Designing a nanobody against a RelE family toxin

A surface that mixes nonpolar and charged side chains poses a double problem: a binder must cover the oily patches closely, yet leave no charge stripped of water without a partner. Our target, a RelE family toxin from Bacteroidota, offers such a surface, built mostly from helices. The binder is a nanobody, with three binding loops, CDR1 to CDR3.

Target sequence: MAYSISIAEVAENDIREAFLWYEEQKTNLGSLFGQHVSKAVESIQGNPLKTQIRYGNTRIFLLEKFPYGIHFRVNETKKHVLIVAVFHTSKDAESWTLRG

Starting nanobody: QVQLVESGGGLVQAGGSLRLSCAASGFSILVWRMEWYRQAPGKEREGLASISILGHGTRYADSVKGRFTISRDNAKNTVYLQMNSLKPEDTAVYYCNVDGFSGRGGGNDYWGQGTQVTVSA

The two are predicted to dock like this:
Amino acid sequence: MAYSISIAEVAENDIREAFLWYEEQKTNLGSLFGQHVSKAVESIQGNPLKTQIRYGNTRIFLLEKFPYGIHFRVNETKKHVLIVAVFHTSKDAESWTLRG
Amino acid sequence: QVQLVESGGGLVQAGGSLRLSCAASGFSILVWRMEWYRQAPGKEREGLASISILGHGTRYADSVKGRFTISRDNAKNTVYLQMNSLKPEDTAVYYCNVDGFSGRGGGNDYWGQGTQVTVSA
Repeated sequence: MAYSISIAEVAENDIREAFLWYEEQKTNLGSLFGQHVSKAVESIQGNPLKTQIRYGNTRIFLLEKFPYGIHFRVNETKKHVLIVAVFHTSKDAESWTLRG
Repeated sequence: QVQLVESGGGLVQAGGSLRLSCAASGFSILVWRMEWYRQAPGKEREGLASISILGHGTRYADSVKGRFTISRDNAKNTVYLQMNSLKPEDTAVYYCNVDGFSGRGGGNDYWGQGTQVTVSA
């Protein structure tokens, strides 16, 4: 049984900002980024507990071809995954906890 | 230029099905929440369905849950509303909309002409 999934508004903004930045670099590069994020979200949804907790109760799934990590939390009782951030891998770890 | 163009409406008998399309231009639907609304004569516009960015989450109004399905084709930059088991009370003009886009040239100006759906008894 697959987990349900939702994306927090701030994480939606993270994805949108990165998408737009990549589109400024090259036409359709933002679209490619978005496709990779979508595929990663599907992988997380399929087996969210495979990814180890990195801080607090938050896990990080690294994209294969883009320097971004998808930060997410798992509610095992409700079988629900919440995407809380999509950060560039160079982002300072201290700033991660400002999301909550 | 941001534009949303609805199509696929028509006349259909009760119990029938229609698939509406919403072709988007000037922005990518991949990174925005997309929604379907309808408005019958003399009534307020009613939200029906929404699909999250990337397409992983959907929500439905109780009046259409189980009968309507929102979906998207990111390659065509198009959102769909599959409407099954149609009833005369589904008769309305159907609109798509993009949520949260108001800061990019006025979100209120993105309501196009819509597409008429008429369901006969």

Residues are numbered sequentially along each chain, not by an antibody scheme, and every change is to the binder. However plausible, the structures and binding effects here are computed, not measured.

At the start, binder CDR1 lies against target Arg16, Phe19 and Gly34, while CDR2 reaches Glu12, Ile15, Val37, Ser38, Val41 and Glu42. Each design is compared with the best so far, the working design.

Design 1. Against the starting nanobody, S28T/I53L ranks lower for predicted binding. In CDR1, Thr28 loses the contact Ser28 has with target Phe19. In CDR2, Leu53 meets target Glu12 and Ile15, as isoleucine does. The lost contact may be the cost, and neither change is kept.

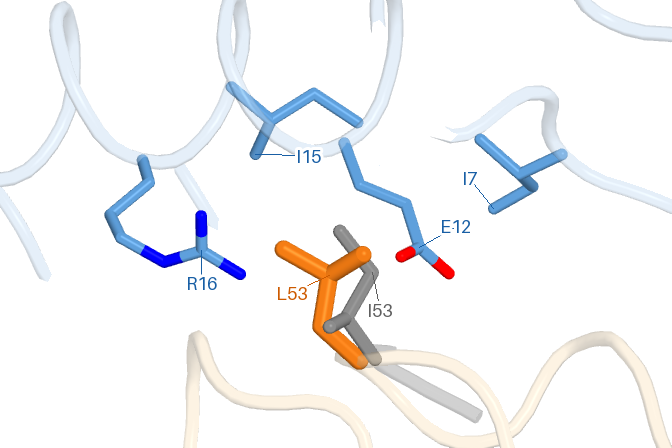
I53L beside target Ile7, Glu12, Ile15 and Arg16, with the old side chain gray, the new one orange and the target blue. Here and below, any dashes link polar atoms that lie close in one sampled model; the description keeps to bonds found in a majority of the models.

Design 2. With L30M/G103S, predicted affinity increases. Flexible Met30 covers the same target residues as leucine, Phe19 and Gly34, and CDR3 position 103 has no stable contact before or after. The contacts leave the gain unexplained. This becomes the working design.

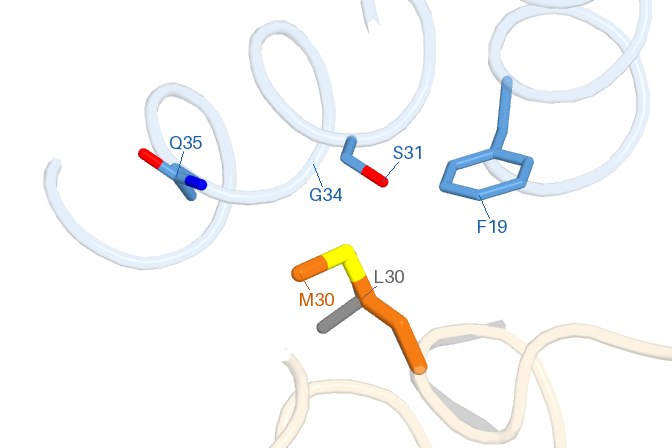
L30M near target Phe19 and Gly34.

Design 3. S28W/V31Y/I53Y appears highly detrimental to modelled binding, and no reliable pose emerges. In the working design, Val31 rests on target Arg16 and Phe19, with a backbone hydrogen bond to Arg16. Aromatic rings here and at 28 and 53 may overcrowd the interface. We discard them.

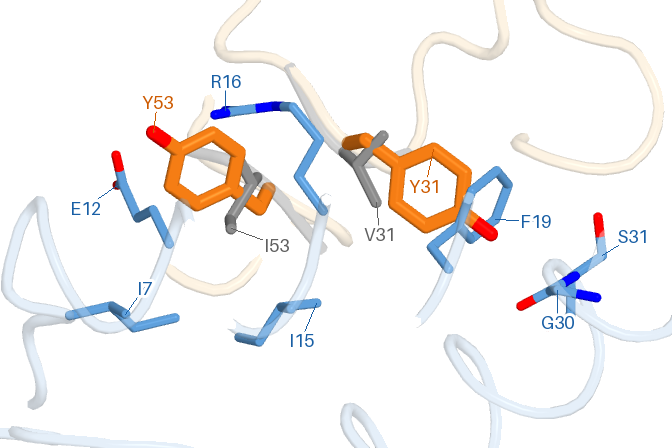
V31Y and I53Y laid onto the earlier pose, near target Ile15, Arg16 and Phe19.

Design 4. The binder bearing S28P/M30Q/L54G is predicted to engage the target far less tightly, again without a trustworthy pose. Proline constrains CDR1, glutamine brings polarity beside target Phe19, and glycine removes the side chain covering target Val37 and Ser38. Any could be responsible, and none is kept.

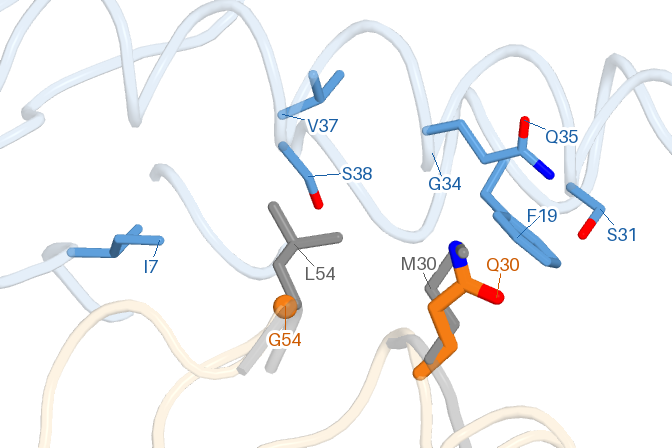
M30Q and L54G near target Phe19, Gly34, Val37 and Ser38.

Design 5. Modelled in complex, S52G/L54F/G105R is seemingly a stronger binder. Phe54 keeps leucine's contacts with target Val37 and Ser38 and adds Ile15, so the ring may cover this largely nonpolar patch better. Gly52 grazes target Glu12, and Arg105 finds no steady partner. Binder His56 gains target Ile5 but loses a hydrogen bond to Ser38. All three changes carry forward.

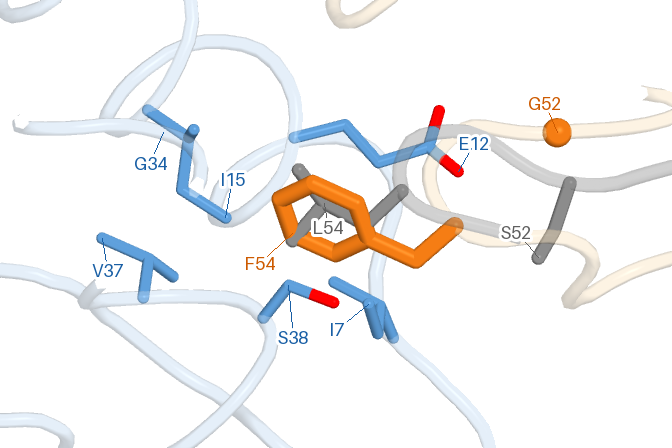
L54F and S52G near target Glu12, Ile15, Val37 and Ser38.

Design 6. D99G/F101Y/D109N ranks about level with the working design for predicted binding. Of these previously unengaged CDR3 positions, only Tyr101 reaches the target, brushing Glu9 and Arg16. Binder Phe54 adds target Ile7. The working design stands.

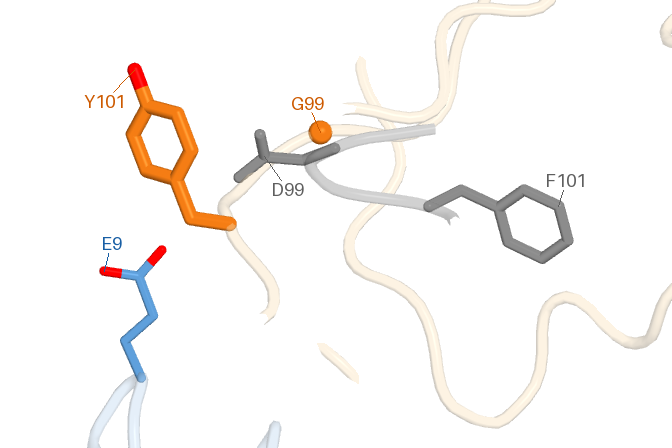
F101Y and D99G with target Glu9, the old binder laid onto the new pose.

Design 7. As a result of M30L/I53A/F54L, computed affinity decreases. Leu30 loses target Phe19. Ala53 gains a backbone hydrogen bond to target Glu12 but gives up Ile7 and Ile15, while Leu54 trades target Ile15 and Val37 for Ile7. Thinner nonpolar packing probably explains the drop, and we keep none.

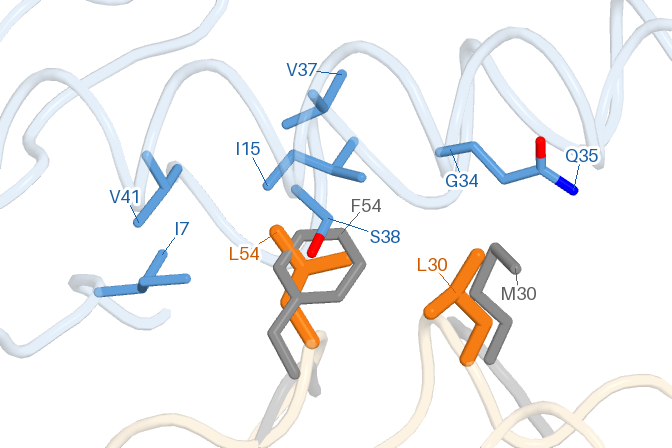
F54L and M30L near target Ile15, Gly34 and Val37.

Design 8. F101Y/N108F/D109N appears beneficial to modelled binding and joins the working design. CDR3 now engages: the Tyr101 backbone hydrogen-bonds to target Arg16, Ser102 packs against that arginine, and Ser103 hydrogen-bonds to target Glu17. Positions 108 and 109 still make no lasting contact. Comparison with design 6 suggests that adding Phe108 or retaining Asp99 matters, perhaps by shaping the loop.

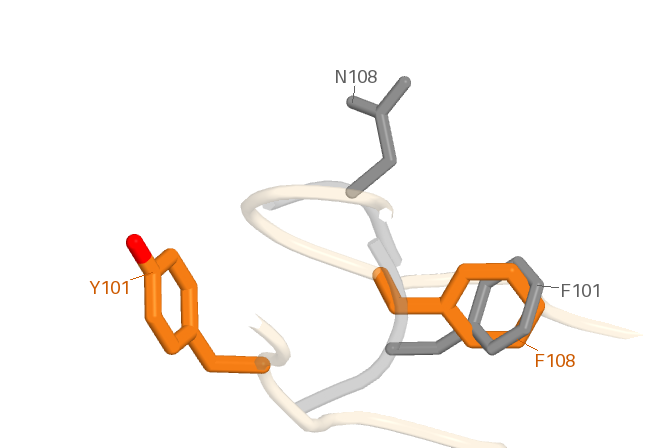
F101Y and N108F, the old binder laid onto the new pose, with no target residue near enough to draw.

Design 9. The V31W/Y101E binder is expected to hold the target much less tightly. Both positions lose their backbone hydrogen bonds to target Arg16, and Glu101 only skims Arg16 and Glu17. Bulky Trp31 occupies target Phe19 and Gly34, apparently displacing binder Ser28 and Met30. The pair is dropped.

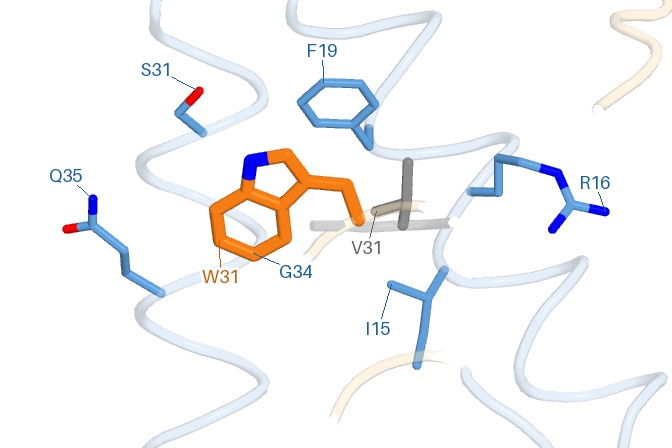
V31W among target Arg16, Phe19 and Gly34.

Design 10. In the model, M30L/G52S/F54L is seemingly a far weaker binder. Leu30 loses target Phe19, and Leu54 only grazes the patch that phenylalanine covers. Ser52, like glycine, hardly meets target Glu12. Looser packing is a likely cause, and these reversions are set aside.

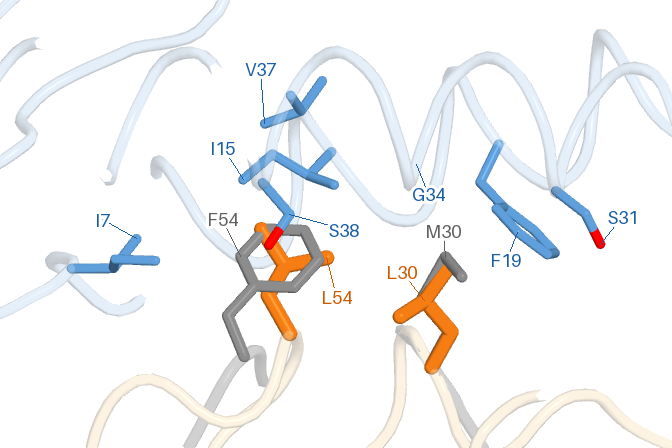
F54L and M30L near target Ile15, Phe19 and Val37.

Design 11. Against the working design, G52Q/S102N/R104Y ranks far lower for predicted binding. Gln52 gains hydrogen bonds to target Glu12 and the Ile7 backbone, and Asn102 adds target Leu20. Tyr104 keeps arginine's packing on target Leu20 and Trp21 but forfeits its salt bridge to Glu24. That loss, or crowding at 52, may outweigh the new bonds. Nothing carries forward.

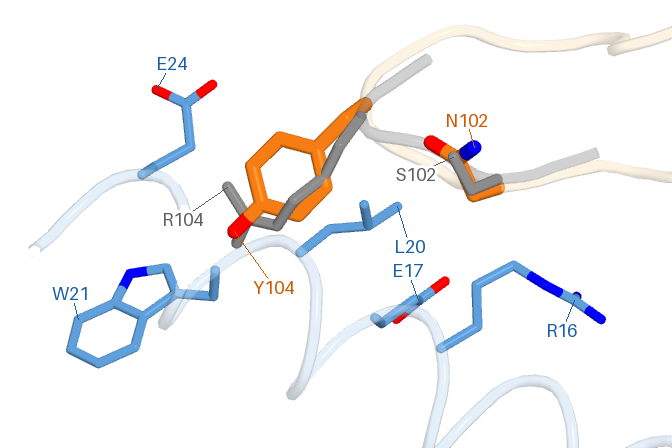
R104Y and S102N beside target Arg16, Leu20, Trp21 and Glu24.

Design 12. With I53E/F54I/Y101F, predicted affinity falls sharply. Glu53 forms a salt bridge with target Arg16 but abandons Ile7 and Ile15, and Ile54 trades target Val37 for Ile7. Phe101 disengages, while binder Ser102 and Ser103 lose their contacts. The new charge pair seemingly cannot repay these losses, and we discard the set.

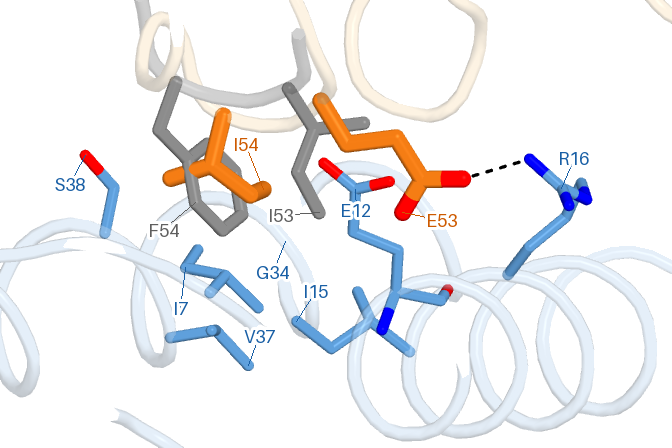
F54I and I53E near target Ile7, Ile15, Arg16 and Val37.

Design 13. S28V/Y101Q/S103Y appears detrimental to computed binding. Val28 still touches target Phe19, although binder Met30 no longer does. Gln101 releases target Arg16, and Tyr103 loses serine's hydrogen bonding to target Glu17. Binder Arg104 pairs with Glu17, apparently without compensating. The working design stays.

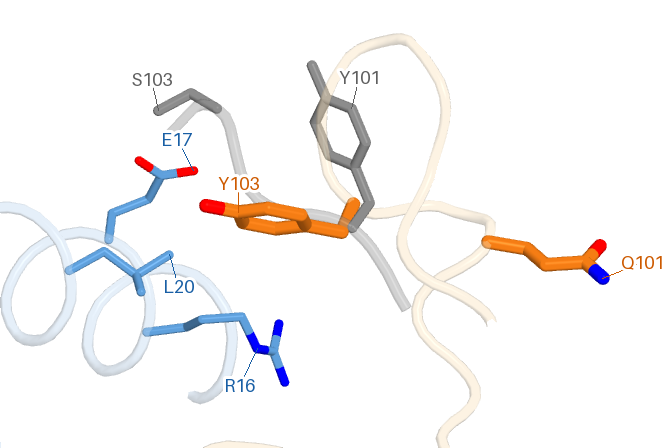
S103Y and Y101Q near target Arg16 and Glu17, the old binder laid onto the new pose.

Design 14. The binder bearing I53V/S102E/S103D is predicted to engage less tightly. Val53 gains a backbone hydrogen bond to target Glu12 but loses Ile7 and Ile15. Glu102 leaves target Arg16 and sits near Glu9, Asp103 leaves target Glu17, and binder Tyr101 loses its bond. Repulsion between acids probably contributes, and none is kept.

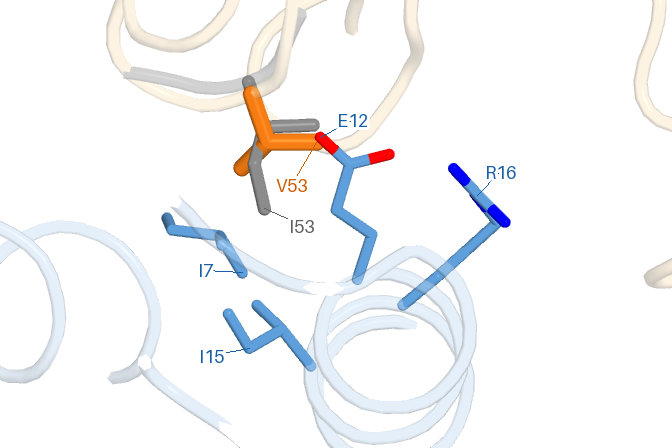
I53V beside target Ile7, Glu12 and Ile15.

Design 15. Modelled with the target, G52L/F54L/S102A looks a much weaker binder. Leu54 retains phenylalanine's partners this time, and Leu52 only brushes target Glu12. However, Ala102 and binder Tyr101 let go of target Arg16, and Met30 loses target Phe19. The damage seems spread across the loops, and the set is dropped.

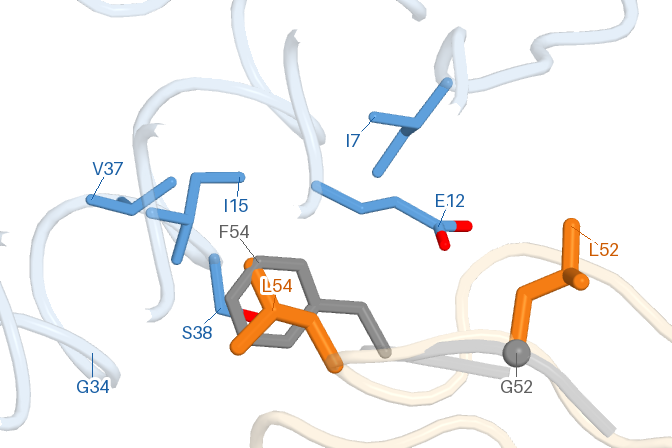
F54L and G52L near target Glu12, Ile15 and Val37.

Design 16. S28T/R105I/F108Y ranks below the working design for predicted binding. Thr28 keeps target Phe19, but Ile105 loses the contact Arg105 now has with target Leu20. Tyr108, like phenylalanine, stays off the target, yet binder residues 101 to 103 lose interactions with target Arg16 and Glu17, suggesting a shifted loop. We keep none.

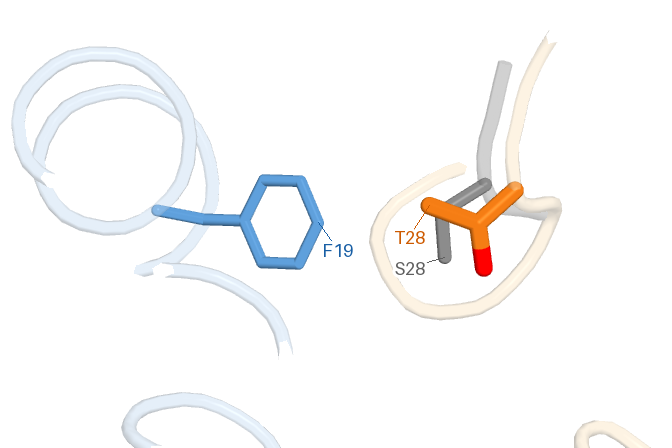
S28T beside target Phe19.

Design 17. As a result of M30L/R104Y, expected affinity decreases. Leu30 preserves methionine's contacts here. Tyr104 packs on target Leu20, Trp21 and Glu24 but, being neutral, cannot form the salt bridge. As in design 11, that loss is a plausible cause, though not isolated. The pair is set aside.

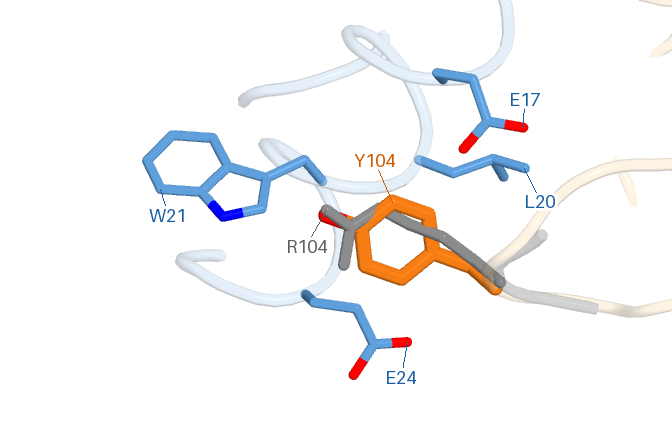
R104Y against target Leu20, Trp21 and Glu24.

Design 18. S28T/R105I/G107E appears roughly inconsequential for modelled binding and is not adopted. Thr28 holds target Phe19, Ile105 holds target Leu20, and Glu107, like glycine, has no steady partner. Binder Ser102 exchanges target Arg16 for a hydrogen bond to Glu17. The shared changes can thus be tolerated, which casts suspicion on F108Y in design 16, unless Glu107 compensates here.

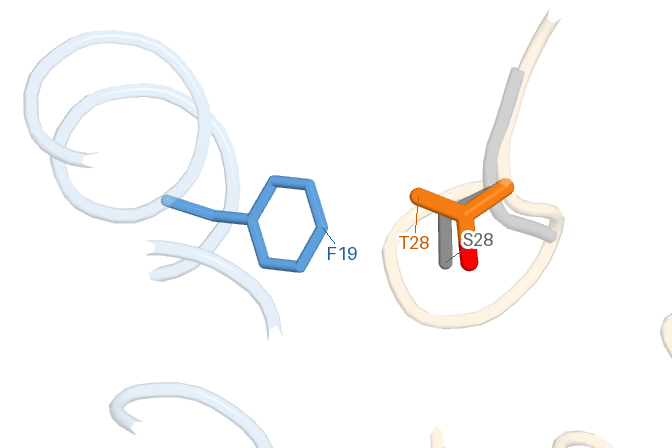
S28T next to target Phe19.

The best overall is design 8, which carries L30M/S52G/L54F/F101Y/G103S/G105R/N108F/D109N. It is predicted to bind far better than the starting nanobody, with a confidently modelled interface.

Final nanobody: QVQLVESGGGLVQAGGSLRLSCAASGFSIMVWRMEWYRQAPGKEREGLASIGIFGHGTRYADSVKGRFTISRDNAKNTVYLQMNSLKPEDTAVYYCNVDGYSSRRGGFNYWGQGTQVTVSA

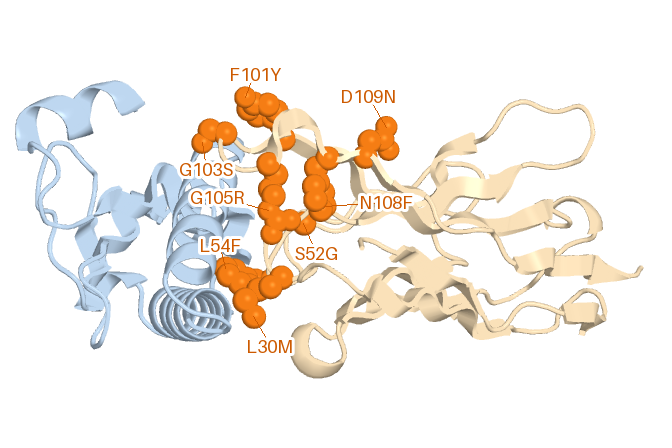
The final complex, with the target pale blue, the binder pale orange and side chains that differ from the start as orange spheres.

What does this target want? Since the changes come in groups, each preference is an inference. In CDR1, the predictions favor a small residue at 28 and methionine at 30 against target Phe19, with compact Val31 and the untested Trp32 on target Arg16. In CDR2, they favor glycine at 52, then isoleucine at 53 and phenylalanine at 54 to cover target Ile7, Ile15 and Val37, with His56 alongside.

In CDR3, they favor Tyr101 and small, polar Ser102 and Ser103 along target Arg16 and Glu17. Position 104 suits arginine, whose long chain lies on target Leu20 and Trp21 while its charge meets Glu24. Arginine or isoleucine at 105 can cover Leu20, and Phe108 may support the loop indirectly.

The predictions disfavor aromatic bulk at 31, larger residues at 52, smaller ones at 53 and 54, acids at 101 to 103, and trading nonpolar packing for a new hydrogen bond or salt bridge.